Scientist: The target is a DUF1657 domain-containing protein from Cohnella: MGMPKVHEVEPQVVIMDGKMMNEPLATAGLSPGWLATELEKIGVTVDNVFLGQVDAYQQLYVDLYDDKLQVPAPQGKALLLANLKKLEADLELFAVSTKDKDAKAMYTRTSAALAQVISDLKPMLQG

The starting design is a 65-residue minibinder: MSKELKALLKIFKKIEKEAERLLKDLENSKYNLKEDIENVKYLIYKLKQGIKQLESVIEEEEKKQ

Here is the predicted structure of the unmutated complex.
């Protein structure tokens, strides 16, 4: 069976207009505590989130009310690193799932490049 | 750090361009590649998000200089 994708498995809207949505969280198998922890890791308060969604891989996407509304620089770096790690993992899954040779090559090449970038970035972002 | 982040930004932009080219090729293919088309659209979305995040981090770092 193919791995669920964002388009085929509808994301659960877990934050709307700065409020946690408990029922969608429960549907996704997650708790308000988990969501609070994820937001704390990225340095975002729930009241700054316009839309928060969780995909089938339990990855949190947040859309803030204003593009220039604060993600303090350290939290912004942590968010970048987390997104790169997720993207690397997604690309590895896409590479094994695809039957298209050109797509497979692109997924594989991109995943390897991201893995190297993540390794280079960790010391810089943790400083 | 700004130098390394700018190198990363170049890598993201290159990958995003390659992904957009691949998307075009997949959409024009005579084969049913719907799953790959959706995956590449997702990849493009995530790359553009990462580009915006990295540009913001770079801008903040340059303000400190």
């Amino acid at each position: 069976m193919g791995m669920p994708k964002v388009h085929e498995v509808e994301p659960q809207v877990v934050i709307m207009d700065g409020k946690m949505m408990n029922e969608p969280l429960a549907t996704a198998g997650l708790s308000p505590g988990w969501l609070a922890t994820e937001l704390e890791k990225i340095g975002v308060t729930v009241d700054n989130v316009f839309l928060g969604q969780v995909d089938a891989y339990q990855q949190l996407y947040v859309d803030l009310y204003d593009d220039k509304l604060q993600v303090p620089a350290p939290q912004g770096k942590a968010l970048l690193l987390a997104n790169l790690k997720k993207l690397e993992a997604d690309l590895e899954l896409f590479a094994v799932s695809t039957k298209d040779k050109d797509a497979k090559a692109m997924y594989t090449r991109t995943s390897a490049a991201l893995a190297q970038v993540i390794s280079d970035l960790k010391p810089m972002l943790q400083g | 750090m700004s130098k390394e982040l700018k190198a990363l930004l170049k890598i993201f932009k290159k990958i995003e361009k390659e992904a957009e080219r691949l998307l075009k090729d997949l959409e024009n293919s005579k084969y049913n590649l719907k799953e790959d088309i959706e995956n590449v659209k997702y990849l493009i979305y995530k790359l553009k998000q990462g580009i915006k995040q990295l540009e913001s981090v770079i801008e903040e770092e340059e303000k400190k200089q």

Where do they meet?

Colleague: The binder's two helices lie against a mostly helical, largely hydrophobic stretch of the target running from K77 to M124. The first helix covers target residues such as T110, V117 and M124, while the second runs past L80, L87, F94 and Y107. All structures and binding effects here are computed, and none has been tested experimentally.

Scientist: Each round alters the incumbent, the best binder so far. Take M1→V and V57→S. M1 rests on target M124, and V57 on target K77. Is this variant worse at binding than the starting design?

Colleague: Yes, it is predicted to be far worse, with no reliable placement on the target. Both changes shorten a side chain near an edge of the interface, which may cost packing, but their effects can't be separated.

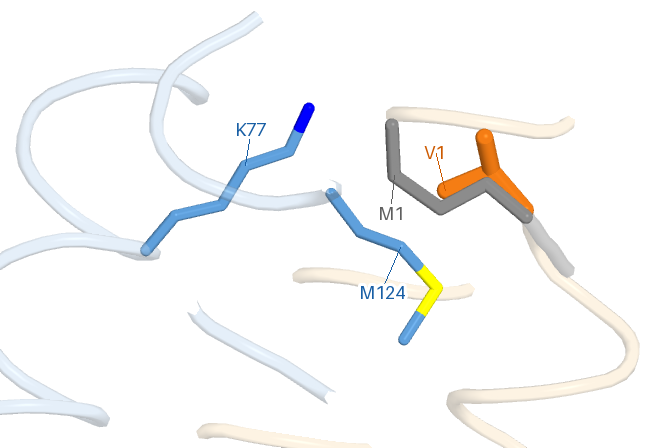
M1→V overlaid on the earlier pose, with the old side chain gray, the new one orange, and target K77 and M124 blue. Dashes in these pictures mark polar contacts in a single prediction; the description keeps to bonds found in a majority of the models.

Scientist: Next come F12→P, K46→Y and K52→S. F12 lies against target L84 and L114, K46 against target L87, and K52 grazes target D67. Would they hurt the binder's grip?

Colleague: No, predicted binding holds steady, and the incumbent stays. Y46 still meets target L87, while P12 and S52 have no lasting contact. Binder I11 takes over from L8 on target V117. Proline usually disrupts a helix, and the contacts don't explain why it is tolerated here.

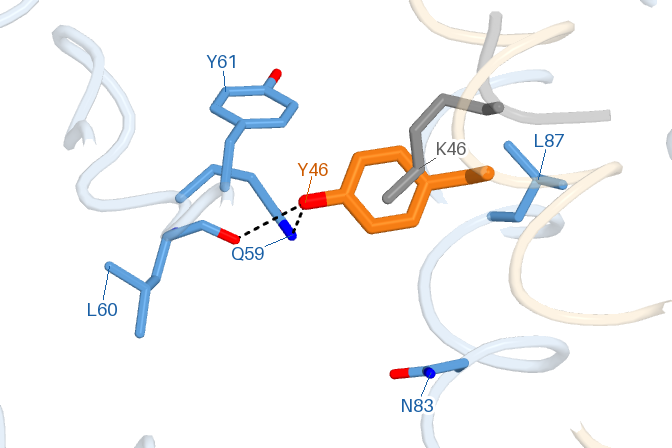
K46→Y near target N83 and L87.

Scientist: Do I11→E and L43→N weaken or strengthen the association? I11 only brushes target V117, and L43 sits among target L87, L91 and M106.

Colleague: They greatly weaken it in the prediction, leaving no dependable pose. Putting a polar amide into that hydrophobic cluster is a plausible cause, though the new charge at binder position 11 could contribute.

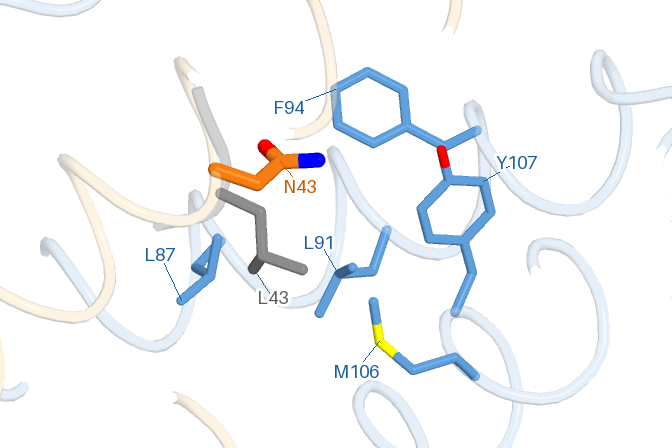
L43→N overlaid on the earlier pose, among target L87, L91 and M106.

Scientist: Binder E18 grazes target R109, E35 forms a salt bridge with target K5, and E60 skims target V71 and P72. With E18→D, E35→I and E60→Q, how would the binder fare?

Colleague: Likely on par with the incumbent, which stays. The pose moves, and none of the new residues keeps a stable contact. That suggests these peripheral interactions, salt bridge included, are dispensable.

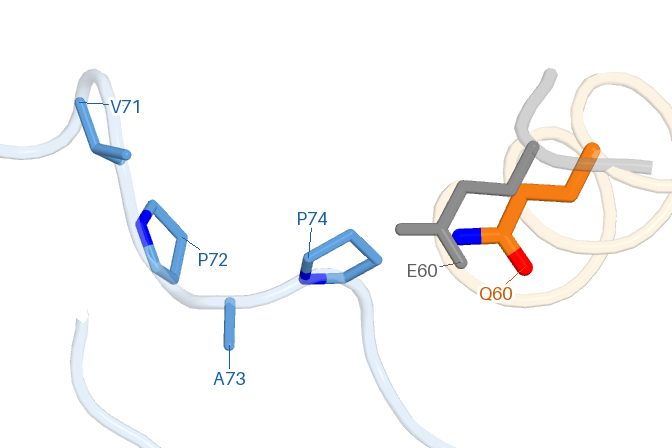
E60→Q beside target V71 and P72.

Scientist: Consider I15→L and E38→K. I15 leans on target T110, and E38 has no regular partner. Is this variant worse at binding?

Colleague: No, it is predicted to be better, and it becomes the incumbent. L15 still meets target T110, K38 stays free, and the pose shifts, easing binder L47 away from target L87. The contacts don't account for the gain. Leucine favors a helix more than isoleucine does, but the charge reversal could matter too.

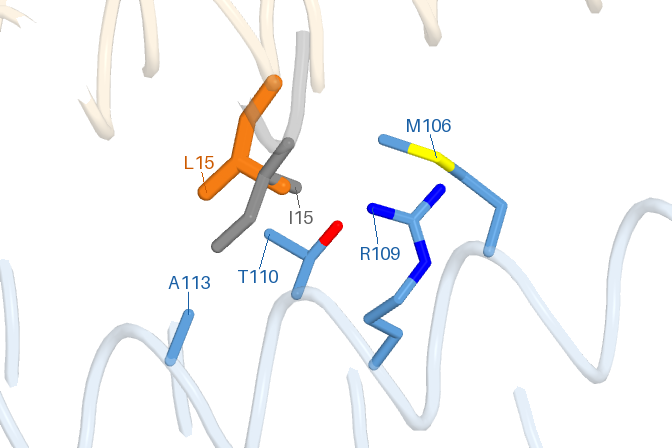
I15→L near target T110 and A113.

Scientist: Would Y45→L and Q49→E hurt the grip? Y45 touches target F50, and Q49 is just within reach of target D66 and N83.

Colleague: No, binding is expected to stay level, so neither is kept. L45 has no lasting contact, and E49 only brushes target N83. The tyrosine's contact, outside the main site, seems to add little.

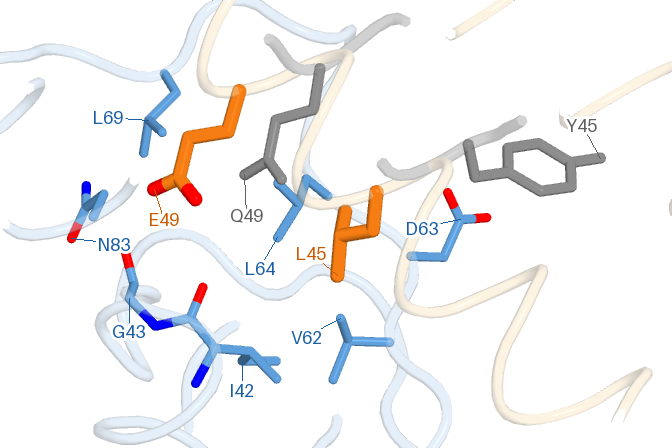
Y45→L and Q49→E with target L64, L69 and N83.

Scientist: In the incumbent, L8 rests on target V117. Does L8→I weaken or strengthen the association?

Colleague: It strengthens the predicted association, giving a new incumbent. The pose adjusts, and I8 reaches both V117 and L121 on the target. Isoleucine is the same size as leucine but branches closer to the backbone, so the gain probably comes from shape.

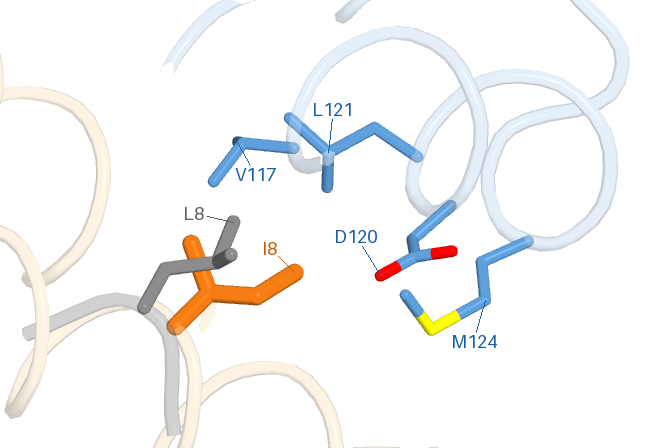
L8→I beside target V117 and L121.

Scientist: Binder L47 now grazes target L87, K52 has no steady partner, and Q53 lies on target L80 while hydrogen-bonding to target N83. How would a binder carrying L47→I, K52→M and Q53→K fare?

Colleague: Likely far worse, and the model finds no convincing pose. Lysine can't reproduce glutamine's amide interactions and brings a charge next to target L80. That is one possible cause among three simultaneous changes.

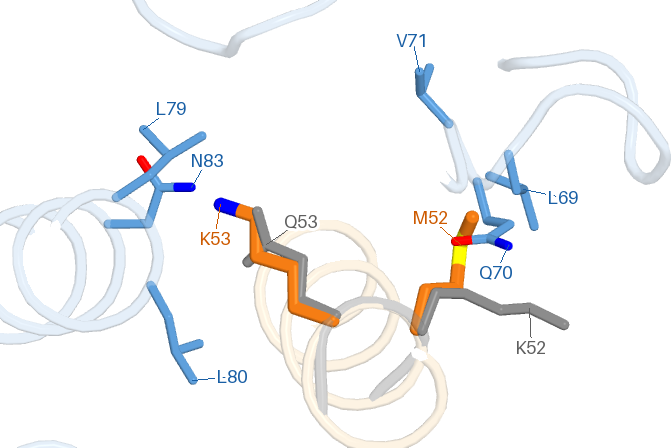
Q53→K and K52→M overlaid on the earlier pose, near target L79, L80 and N83.

Scientist: Now E4→F, I8→R and N39→Y. E4 meets target M124, I8 meets target V117 and L121, and N39 meets target F94 and Y107. Is this variant worse at binding?

Colleague: Yes, far worse by prediction. F4 has no stable contact, while Y39 keeps the same aromatic partners. R8 still touches target V117 and forms a salt bridge with target D120, but loses L121. The salt bridge may be poor compensation for hydrophobic fit, though arginine's effect isn't isolated.

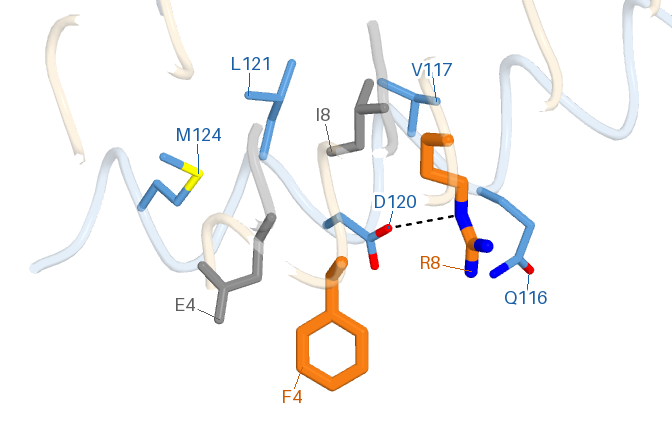
I8→R and E4→F near target V117, D120, L121 and M124.

Scientist: Would F12→T, K41→F and K52→Y hurt the grip? F12 now spans target L84, L114 and V117, and neither lysine has a regular contact.

Colleague: Yes, they are expected to weaken binding. T12 loses all of the ring's contacts, while F41 finds target M16 and Y52 finds target L69, both outside the main site. Losing phenylalanine is a tempting explanation, but the earlier variant with F12→P held level, so the cause remains uncertain.

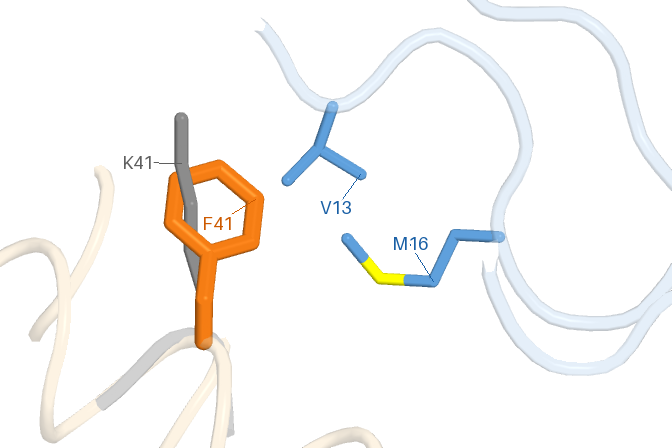
K41→F near target V13 and M16, with the earlier binder overlaid on the new pose.

Scientist: Binder G50 makes no lasting contact. Does G50→V weaken or strengthen the association?

Colleague: Neither, according to the prediction, so glycine stays. V50 does reach target L84. There appears to be room for a small hydrophobic side chain, but that contact alone brings no clear benefit.

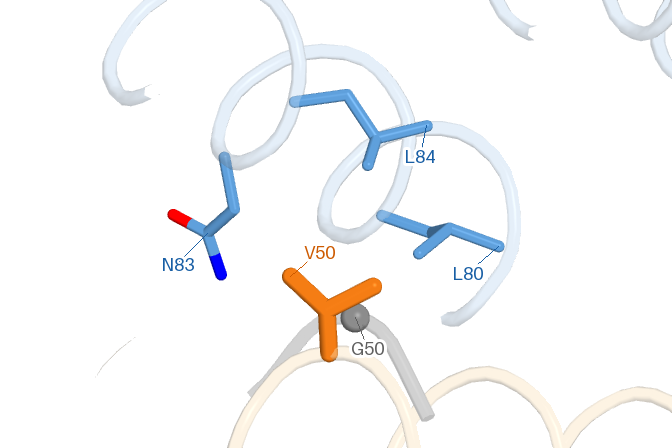
G50→V near target L80, N83 and L84.

Scientist: Suppose the binder carries L5→I, D36→A and Y45→F. L5 touches target M124, and Y45 now touches target L64. D36 hydrogen-bonds to target T98 and Y107 and rests against A103. How would it fare?

Colleague: Likely far worse, with no trustworthy pose. The other two changes are conservative, whereas alanine removes the carboxylate that accepts those hydrogen bonds. That makes D36→A the main suspect.

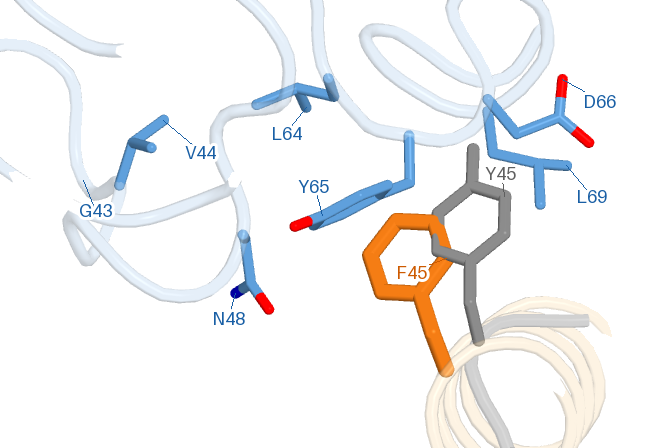
Y45→F near target L64, Y65 and L69.

Scientist: What about L5→I alone, at that same contact with target M124? Is it worse at binding than the incumbent?

Colleague: No, they are predicted to be comparable, and leucine stays. I5 keeps the contact, so this change alone doesn't explain the previous round. Binder Q53 also loses its hydrogen bond to target N83, suggesting that this bond isn't essential.

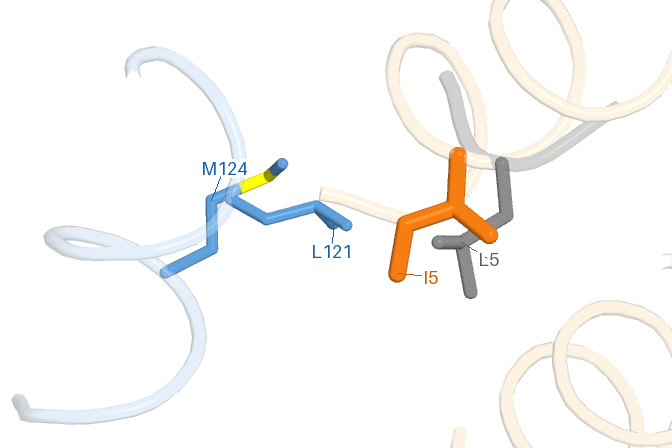
L5→I beside target L121 and M124.

Scientist: Take L22→S, K46→M and G50→V together. L22 lies against target D102, A103 and M106, K46 against target L87, and G50 has no steady partner. Would they hurt the grip?

Colleague: No, they improve the predicted grip, and all three enter the incumbent. S22 keeps only target M106, M46 meets target N83 and L87, and V50 meets target L80 and L84. The pose shifts, bringing binder I8, I11 and L15 onto target M124, V117 and A113, respectively, while binder E18 loses a salt bridge to target R109.

Methionine offers lysine's reach without the charge, which may suit this leucine-rich surface, and the smaller serine may let the helices settle differently. G50→V made no clear difference alone, so the gain seems to need at least one of its companions.

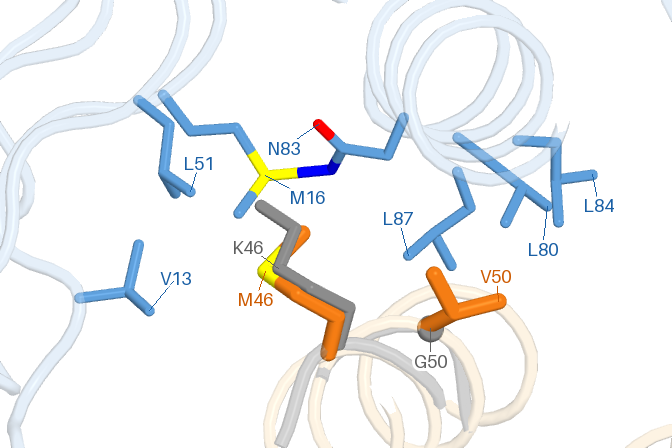
K46→M and G50→V near target L80, N83, L84 and L87, with the earlier binder overlaid on the new pose.

Scientist: Binder Y42 hydrogen-bonds to target D90 and lies against it and F94. M46 meets target N83 and L87, and E61 forms a salt bridge with target K77. Do Y42→F, M46→F and E61→D weaken or strengthen the association?

Colleague: They weaken the modelled association sharply. F46 keeps methionine's partners, but F42 and D61 lose theirs, and the shifted pose takes binder L54 off target L80. Phenylalanine lacks tyrosine's hydroxyl, and aspartate has less reach than glutamate. Either loss could matter, as could the added bulk at position 46.

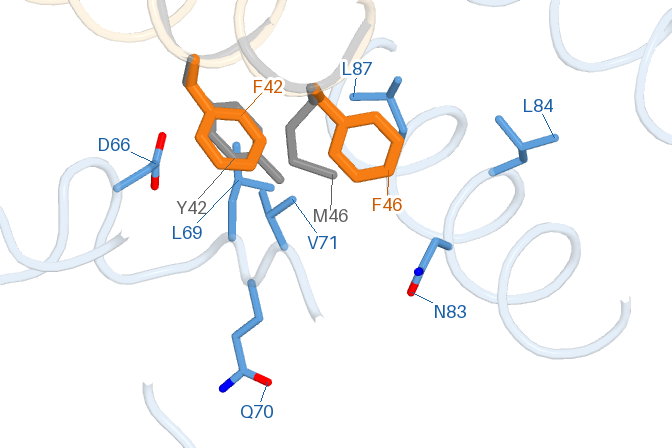
Y42→F and M46→F with target N83, L84 and L87, the earlier binder overlaid on the new pose.

Scientist: Y45 has no stable contact in this incumbent. Were the binder to carry Y45→S, how would it fare?

Colleague: Likely about the same, so tyrosine stays. S45 only skims target M16 and F50. Together with the earlier leucine variant, this suggests the position needs no aromatic ring.

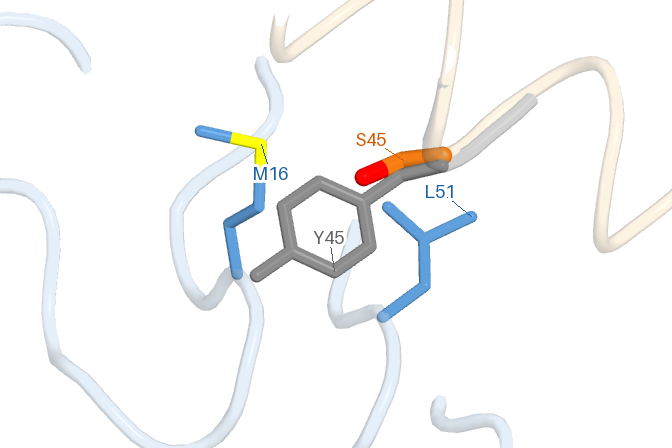
Y45→S near target M16 and L51, with the earlier binder overlaid on the new pose.

Scientist: D36 still hydrogen-bonds to target T98 and Y107. Is the D36→I variant worse at binding?

Colleague: Yes, it is predicted to be far worse, with no credible pose. Isoleucine can't accept hydrogen bonds from those hydroxyls. As the only change, and in line with the alanine variant, it points to D36 as a polar anchor.

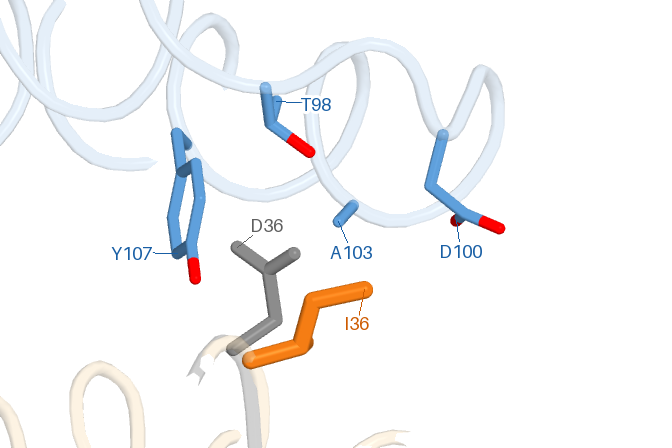
D36→I near target T98, D100, A103 and Y107.

Scientist: Which design comes out best overall?

Colleague: The one carrying L8→I, I15→L, L22→S, E38→K, K46→M and G50→V. It has a confidently modelled interface and is predicted to bind far better than the start.

Its sequence is: MSKELKAILKIFKKLEKEAERSLKDLENSKYNLKEDIKNVKYLIYMLKQVIKQLESVIEEEEKKQ

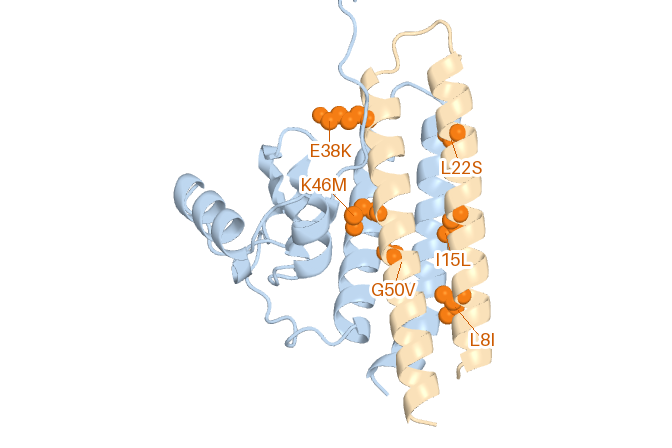
The whole final complex, with the target pale blue, the binder pale orange, and side chains that differ from the start as orange spheres.

Scientist: So what does this target want from a binder?

Colleague: The predictions favor closely fitting hydrophobic side chains with a few well-placed polar ones. The clearest single-change evidence supports aspartate at binder position 36, facing target T98 and Y107, and isoleucine at position 8, against target V117 and L121.

Evidence from combined changes is less certain. It favors binder L15 on target T110 and A113, with L43, M46 and V50 covering the target's leucines from L80 to L91. It also supports keeping binder Y42 at target D90, Q53 at target L80 and N83, and V57 and E61 at target K77. Binder positions 35, 45 and 60 appear more permissive.

The predictions argue against nonpolar residues at binder position 36 and, more tentatively, against a charge at 8 or a polar residue at 43. They give no reason to chase aromatic contacts outside the main site.